# Side-chain recognition between a minibinder and a putative Veillonella acyltransferase

The starting design is an 85-residue minibinder directed at a putative acyltransferase from Veillonella. All structures and binding effects described here are predicted by computation, and none comes from experiment.

Target sequence: MKWSVEIYSELPETAREIRQVVFVEEQGFEEEFDAVDATAAHLVGFVDDEAVCTCRFFRETENSSVFIIGRVAVLKTHRGQQLGSKLILAAEDFIRVMGGVKNKLAAQVRAKGFYESLGYQAEGEEFDEEGCPHVWMTK

Starting binder sequence: QKKKLSPFQQELFSNMKKLIKENPEEMKELLGEDYDKVLEDDEVFFEELIEVLKYLLGGSDDEIVIPENASPDHIDPIRITQLLQ

Folding the sequences together gives this model.
């Protein structure tokens, strides 16, 4: 099995399609794409040359050493193979090279355990995003 | 050295040069006589910078490629490839 990660400075079609399937069609989010897509770094994970997962990262504020990771999605057919973990770890590595010292993400509460397994810790109260409970997590 | 860098790649390599300057003992061991060359402001030494990137990413078995811009949809990827068991 071949695993590849590509990183882009613009939202690639493959990431757009994965997010459409996972967040819009599967989960019912209505406002999936936003202005951050234009400035974020985007990762796409490939298994045997098939695009199967994606995430993005960007600085919390201009010139900040704190980065936000978001839009983490794995196609249903490829879940349970630790690809989300591989992708997040790759993003963290690029963030470190970019001068990042702290990573943050707004996790869906049902995914809290996944991010805890990667060393993230929940901070603050849960909040609602389009009817889905979220919590900020940091590493 | 003839590869054109995207804005993302320029920022990445600029940060890498900063890390190289800040860690001279470790980077001189990695780069040897190329240490001073990779820090020159008006030159990009792709092969040496890719070697540093591989080191910083911790993947000795990884293939890291900066693809040529050969597709209408090409938008500056950096690709890292691993073979999984």
């Amino acid at each position: 099995m071949k695993w590849s990660v590509e990183i882009y400075s613009e939202l690639p079609e493959t990431a757009r399609e994965i997010r459409q399937v996972v967040f819009v069609e599967e989960q019912g989010f209505e406002e999936e794409f936003d202005a951050v897509d234009a400035t974020a770094a985007h990762l796409v994970g490939f298994v045997d040359d098939e695009a199967v997962c994606t995430c993005r990262f960007f600085r919390e504020t201009e010139n900040s050493s704190v980065f936000i990771i978001g839009r983490v999605a794995v196609l249903k057919t490829h879940r349970g193979q630790q690809l989300g973990s591989k992708l997040i770890l790759a993003a963290e590595d690029f963030i470190r090279v970019m001068g990042g010292v702290k990573n943050k993400l707004a996790a869906q509460v049902r995914a809290k355990g996944f991010y805890e397994s990667l060393g993230y810790q929940a901070e603050g109260e849960e909040f609602d995003e389009e009817g889905c409970p979220h919590v900020w997590m940091t590493k | 050295q003839k590869k054109k860098l995207s804005p993302f790649q320029q920022e990445l390599f600029s940060n890498m040069k900063k890390l190289i300057k800040e860690n001279p003992e470790e980077m001189k061991e990695l780069l040897g006589e190329d240490y001073d060359k990779v820090l020159e402001d008006d030159e990009v030494f792709f092969e040496e910078l890719i070697e540093v990137l591989k080191y910083l990413l911790g993947g000795s078995d990884d293939e890291i490629v900066i693809p040529e811009n050969a597709s209408p949809d090409h938008i500056d990827p950096i690709r890292i490839t691993q073979l999984l068991q």

The binder sits on two adjoining surfaces. Its second strand pairs with the target's N-terminal strand, with binder Ile78, Ile80 and Gln82 making backbone hydrogen bonds to target Ile7, Val5 and Trp3, respectively. Its first and fourth helices rest against the target helix carrying Val97 and Met98. Binder Glu11 and Arg79 add salt bridges to target Arg59 and Glu6.

Substitutions always refer to the binder. Each variant is built from and compared with the parent sequence, meaning the best design up to that point.

(1) The first variant combines p.Met16Ile, p.Ile78Tyr and p.Arg79Asn. In the parent sequence, Met16 touches target Val97, Ile78 pairs with and packs against target Ile7, and Arg79 forms its salt bridge with target Glu6. The result is a predicted loss, and the variant is set aside. No reliable binding arrangement emerges. Removing the charge pair while enlarging its neighbour may disturb the strand, but the three effects cannot be separated.

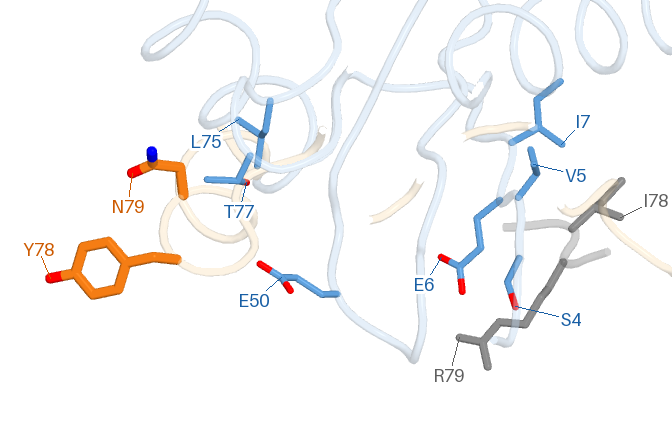
Substitutions p.Ile78Tyr and p.Arg79Asn, laid onto the parent's pose near target Val5, Glu6 and Ile7, with old side chains gray, new ones orange and target residues blue. Dashes in these pictures mark polar contacts in a single prediction; the discussion ignores those that don't recur across predictions.

(2) Next come p.Ile75Phe, p.Thr81Ala and p.Gln82His. Loop residue Ile75 has no steady target contact, Thr81 touches target Lys2 and hydrogen-bonds to Ser4, and Gln82 pairs with target Trp3. A predicted loss leaves the parent sequence in place. The variant's position on the target is uncertain. Alanine offers neither a hydroxyl nor much packing surface and favors strands less than threonine does, which could contribute.

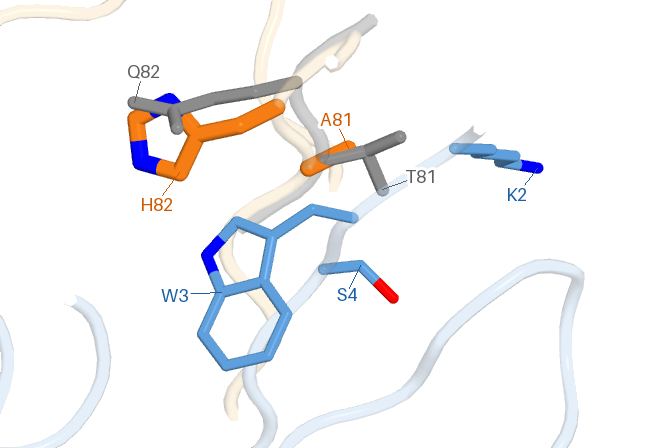
Substitutions p.Gln82His and p.Thr81Ala beside target Lys2, Trp3 and Ser4.

(3) Substitutions p.Glu11Gln, p.Asn15Ser and p.Arg79Gly reach both surfaces. Glu11 and Asn15 lie against target Met98, while Glu11 and Arg79 supply the salt bridges to target Arg59 and Glu6. The predicted loss is large, and none of the changes is kept. The complex cannot be modelled with confidence. Plausibly, losing both charge pairs and putting flexible glycine in a strand weakens the two surfaces at once.

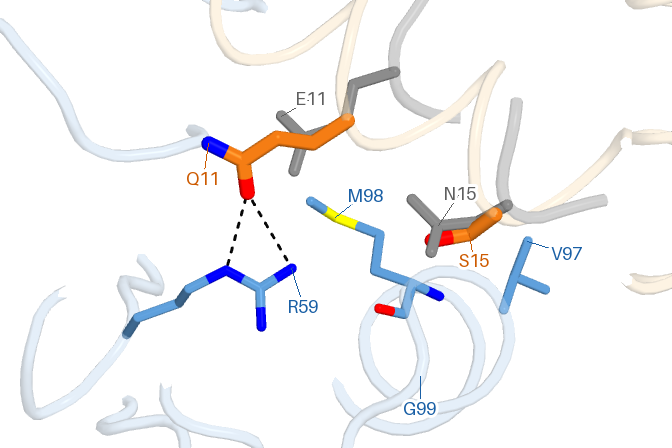
Substitutions p.Asn15Ser and p.Glu11Gln near target Arg59, Val97 and Met98.

(4) With p.Arg79Trp and p.Leu83Asn, the variant replaces the arginine paired with target Glu6 and a loop leucine resting on target Lys2. It shows a predicted loss and is dropped. No dependable pose is found. Tryptophan has bulk but no positive charge to offer the glutamate, a possible cause, although the leucine replacement may share responsibility.

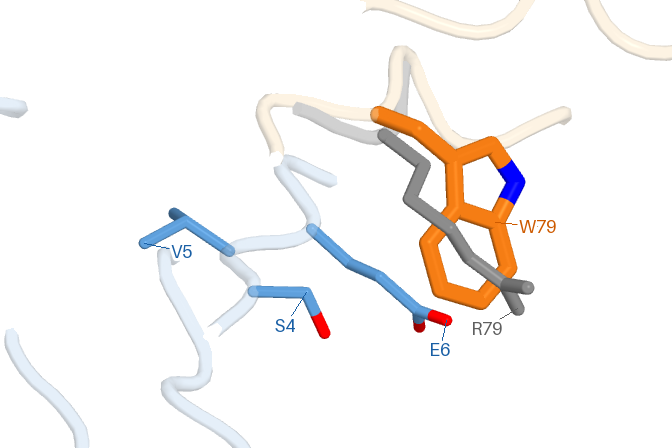
Substitution p.Arg79Trp opposite target Ser4, Val5 and Glu6.

(5) The single substitution p.Glu48Asn removes a negative charge from the fourth helix, at a position without steady target contact. It brings a predicted gain and enters the parent sequence. Asn48 also stays clear of the target, but contacts shift elsewhere. Binder Gln9 reaches target Ser9, Leu53 meets target Phe94, and Arg79 adds a salt bridge to target Asp49. Binder Leu12 lets go of target Val97, and Leu83 of target Lys2. The benefit appears indirect, and the contacts do not establish its cause.

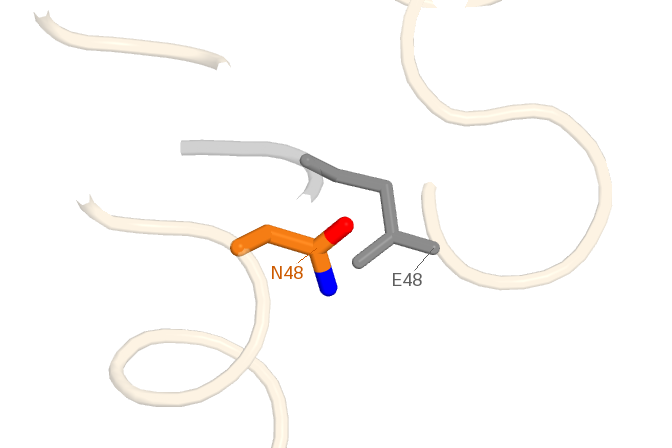
Substitution p.Glu48Asn, with no target residue close enough to be drawn.

(6) This variant carries p.Ser6Glu, p.Asn15Leu and p.Asp76Lys. In the current parent sequence, Ser6 and Asp76 both hydrogen-bond to target Ser9, and Asp76 also touches target Tyr8. Asn15 hydrogen-bonds to the backbone of target Val97 and packs against Met98. A large predicted loss rules the combination out. Its placement is unresolved, perhaps because three compact polar side chains give way to ones that cannot reproduce the same hydrogen bonds.

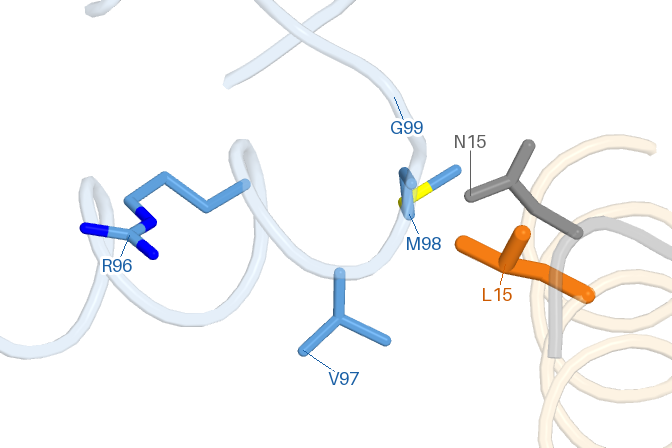
Substitution p.Asn15Leu near target Arg96, Val97 and Met98.

(7) Here p.Asn15Leu is tested alone, replacing the amide that contacts target Val97 and Met98. Again there is a large predicted loss, so asparagine stays. Leucine still touches Met98 but cannot hydrogen-bond to the Val97 backbone, and binder Leu53 loses contact with target Phe94. The likely explanation is that exposed backbone at the end of the target helix prefers a polar partner, even beside hydrophobic side chains. This substitution could by itself account for much of the preceding result.

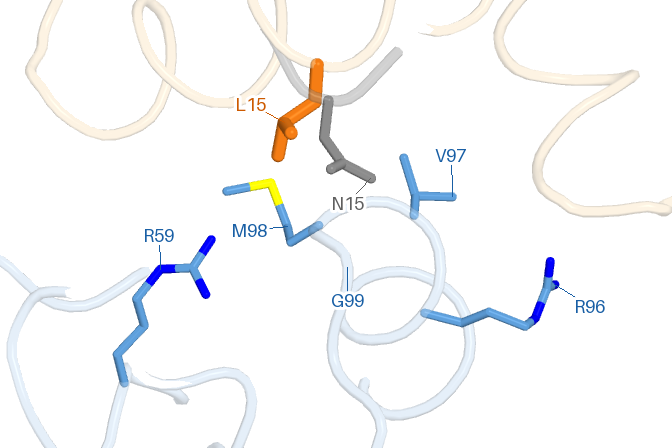
Substitution p.Asn15Leu among target Arg59, Val97, Met98 and Gly99.

(8) Substitution p.Gln82Val alters a strand residue that both pairs with and packs against target Trp3. Predicted binding is essentially unchanged, and the parent sequence retains glutamine. Valine preserves both interactions, and binder Leu84 picks up a backbone hydrogen bond to target Met1. Because strand pairing uses main-chain atoms, the glutamine amide seems dispensable.

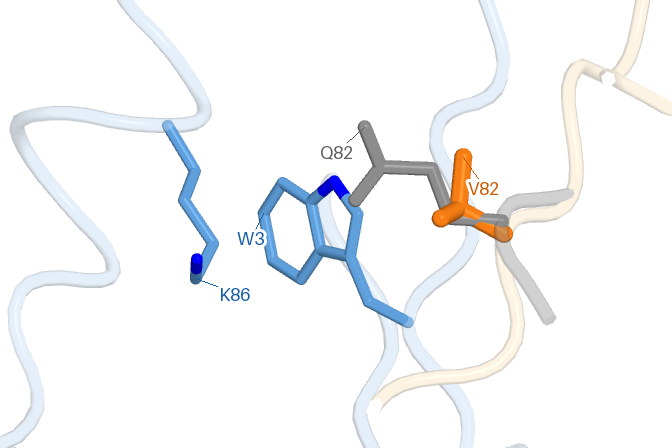
Substitution p.Gln82Val beside target Trp3 and Lys86.

(9) Substitutions p.Glu11Asn, p.Leu56Asn and p.Ile78Glu are made together. Glu11 contacts target Arg59 and Met98, Leu56 rests on target Val97, and Ile78 lies along target Ile7. The variant suffers a large predicted loss and goes no further. It adopts no well-defined pose. The loss of a salt bridge and the arrival of polar groups at two hydrophobic contacts are all plausible contributors.

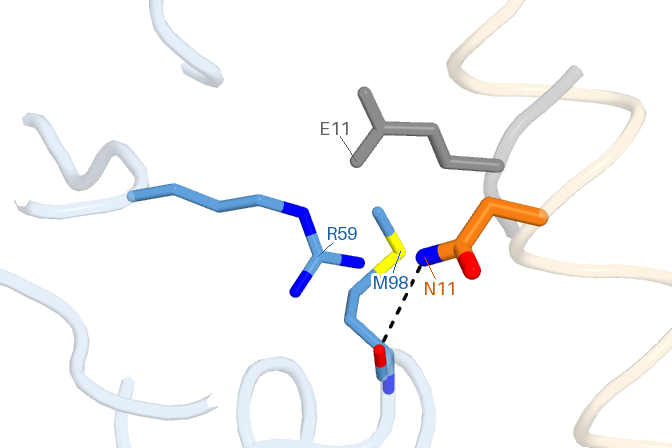
Substitution p.Glu11Asn near target Arg59 and Met98.

(10) The pair p.Glu11Asp and p.Thr81Ile shortens the acid facing target Arg59 and Met98 and replaces the threonine that touches target Lys2 and hydrogen-bonds to Ser4. A predicted gain makes this the parent sequence. Asp11 keeps both of glutamate's contacts, Ile81 packs against Ser4, and binder Leu19 now reaches target Val97. Aspartate preserves the charge that the earlier amides lacked, while isoleucine retains threonine's strand-favoring β-branch. Either could underlie the improvement, but the hydroxyl at position 81 appears unnecessary.

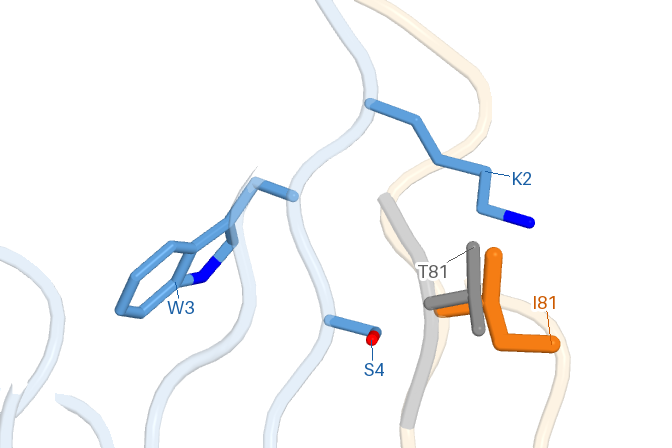
Substitution p.Thr81Ile opposite target Lys2, Trp3 and Ser4.

(11) The next variant contains p.Phe8Leu and p.Arg79His. Phe8 nestles among target Ile7, Ser9, Ala41, Phe57 and Met98. Arg79 bridges to target Glu6 and Asp49, though it also lies near the like-charged Lys2. The outcome is a large predicted loss, and both substitutions are discarded. Leu8 no longer reaches Ile7 or Phe57, and His79 touches Glu6 and Tyr8 without forming salt bridges. The binder shifts, loosening contacts made by its Leu12, Asp76 and Pro77. An underfilled hydrophobic site and missing charge pairs probably both matter.

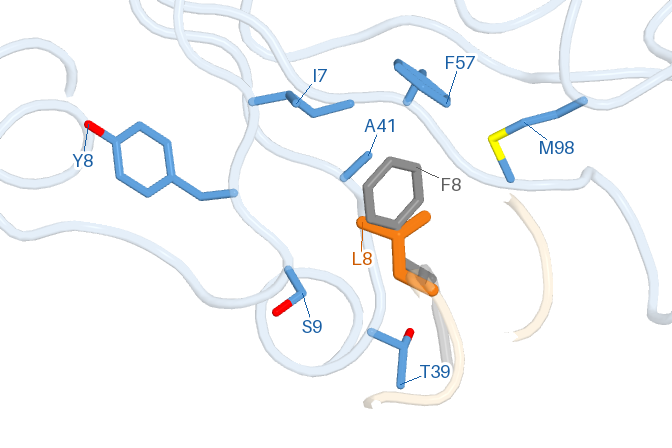
Substitution p.Phe8Leu among target Ile7, Ser9, Ala41, Phe57 and Met98.

(12) On its own, p.Leu56Arg places a charged side chain where leucine packs against target Val97. Leucine is retained, since the variant gives a large predicted loss. Arg56 still touches Val97 and hydrogen-bonds to the backbone of target Arg96, but binder Leu19 and Leu53 lose their contacts with target Val97 and Phe94, respectively. A polar group seems to unsettle this hydrophobic cluster by more than one hydrogen bond can repay.

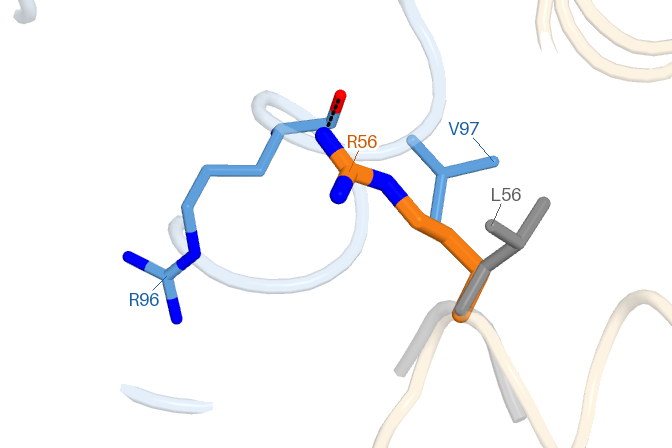
Substitution p.Leu56Arg beside target Arg96 and Val97.

(13) Substitutions p.Gln9Phe, p.Lys54Ala and p.Leu84Pro follow. Gln9 touches target Ser9, whereas Lys54 and Leu84 have no steady contact in the parent sequence. Together they yield a predicted gain and are carried forward. Phe9 packs against Ser9, and Ala54 and Pro84 remain off the interface. Binder Leu12 regains contact with target Val97, and Asn15 recovers a hydrogen bond to that residue's backbone that had lapsed. The first helix may be better seated, although no single substitution can be credited.

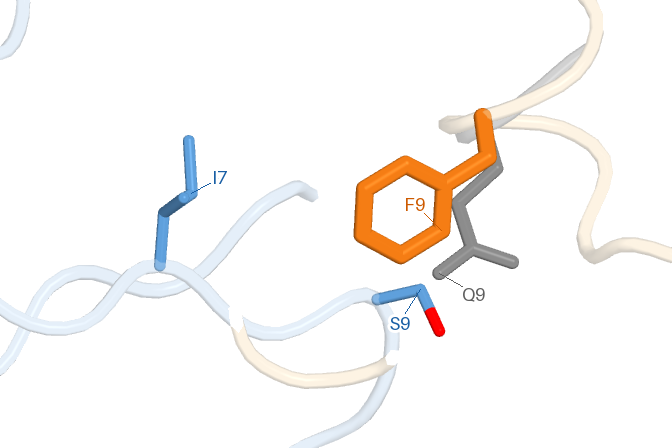
Substitution p.Gln9Phe near target Ile7 and Ser9.

(14) This variant introduces p.Leu53Val, p.Leu57Gln and p.Ile81Leu. Leu53 touches target Phe94, Leu57 covers target Asp93, Phe94 and Val97, and Ile81 rests on target Ser4. Predicted binding shows a large loss, so the parent sequence stands. The model cannot place the binder reliably. Shortening one leucine and making another polar may erode the packing around Phe94, and the missing β-branch at position 81 could add to the cost.

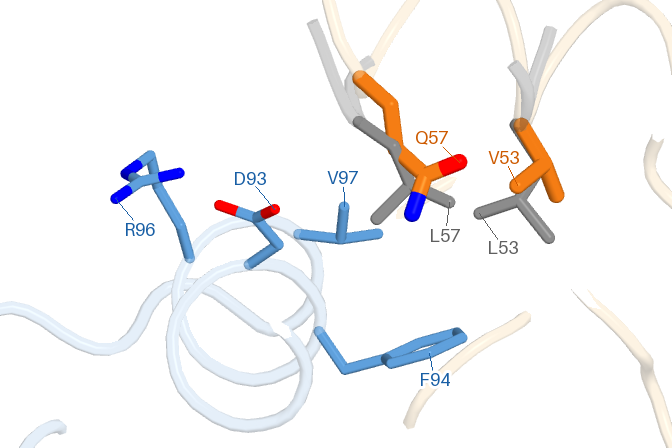
Substitutions p.Leu57Gln and p.Leu53Val facing target Asp93, Phe94 and Val97.

(15) Of p.Asp62Ile, p.Ile64Val and p.Asp76Asn, the first two affect first-strand residues with no steady target contact. Asp76 touches target Tyr8 and hydrogen-bonds to the side chain and backbone of Ser9, close to the like-charged Glu10. The combination produces a predicted gain and becomes the parent sequence. Asn76 keeps both hydrogen bonds without the charge, though it gives up packing on Tyr8 and Ser9, and binder Ile78 stops packing against target Ile7. Relief of repulsion is a reasonable inference, but Ile62 and Val64, still away from the target, might help through the binder's fold.

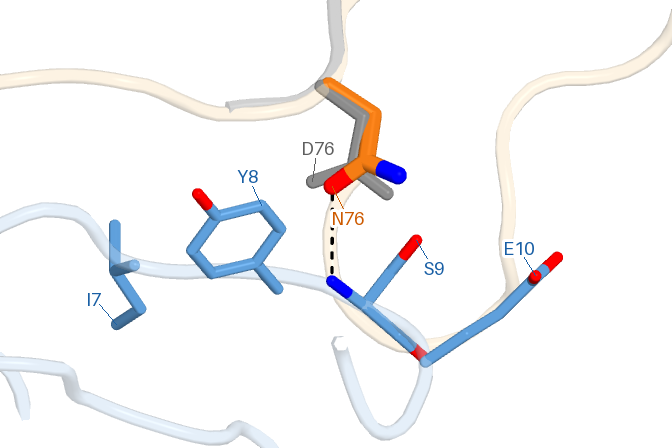
Substitution p.Asp76Asn near target Tyr8, Ser9 and Glu10.

(16) Substitution p.Pro77His replaces a loop proline lying against target Glu6 and Tyr8. There is no appreciable predicted change, and proline is kept. His77 touches only Tyr8. Around target Ser9, binder Asn76 exchanges one hydrogen bond for others made through its own backbone, and binder Ser6 loses its bond. These rearrangements appear to offset one another.

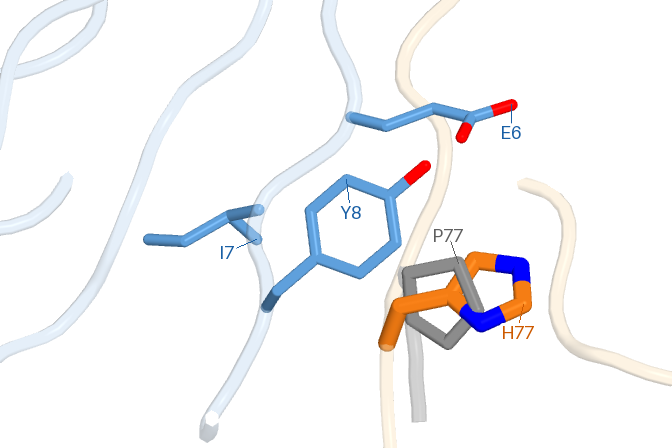
Substitution p.Pro77His beside target Glu6, Ile7 and Tyr8.

The best design overall is variant 15, which has a confidently modelled interface and a large predicted gain over the start. It accumulates p.Gln9Phe, p.Glu11Asp, p.Glu48Asn, p.Lys54Ala, p.Asp62Ile, p.Ile64Val, p.Asp76Asn, p.Thr81Ile and p.Leu84Pro.

Final binder sequence: QKKKLSPFFQDLFSNMKKLIKENPEEMKELLGEDYDKVLEDDEVFFENLIEVLAYLLGGSDIEVVIPENASPDHINPIRIIQLPQ

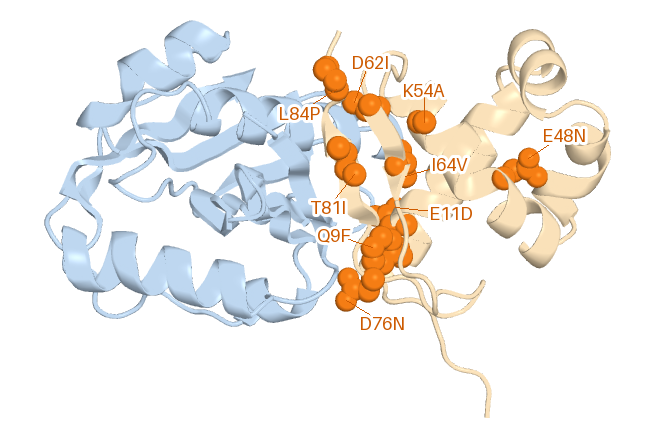
The whole final complex, with the target pale blue, the binder pale orange and side chains that differ from the start shown as orange spheres.

Against this target, the predictions favor a paired strand beside a hydrophobic helical contact. Binder positions 78, 80 and 82 supply backbone bonds to target Ile7, Val5 and Trp3. Position 82 accepts glutamine or valine, and the better designs have a β-branched residue at 81. Binder Phe8 fills the site bounded by target Ile7, Ala41, Phe57 and Met98, while leucines at 12, 19, 53, 56 and 57 cover target Phe94, Val97 and Met98.

The favored polar residues are an acid at binder position 11 for target Arg59, arginine at 79 for target Glu6 and Asp49, and asparagine at 76 for target Ser9. Asparagine is also preferred at 15, although its hydrogen bond to the target backbone comes and goes and is absent from the final model.

The clearest changes to avoid are leucine at 15 and arginine at 56, each a large predicted loss on its own. On weaker evidence from combined substitutions, the predictions also disfavor neutralizing position 11 or 79, shrinking Phe8, and shortening the fourth helix's contact leucines or making them polar.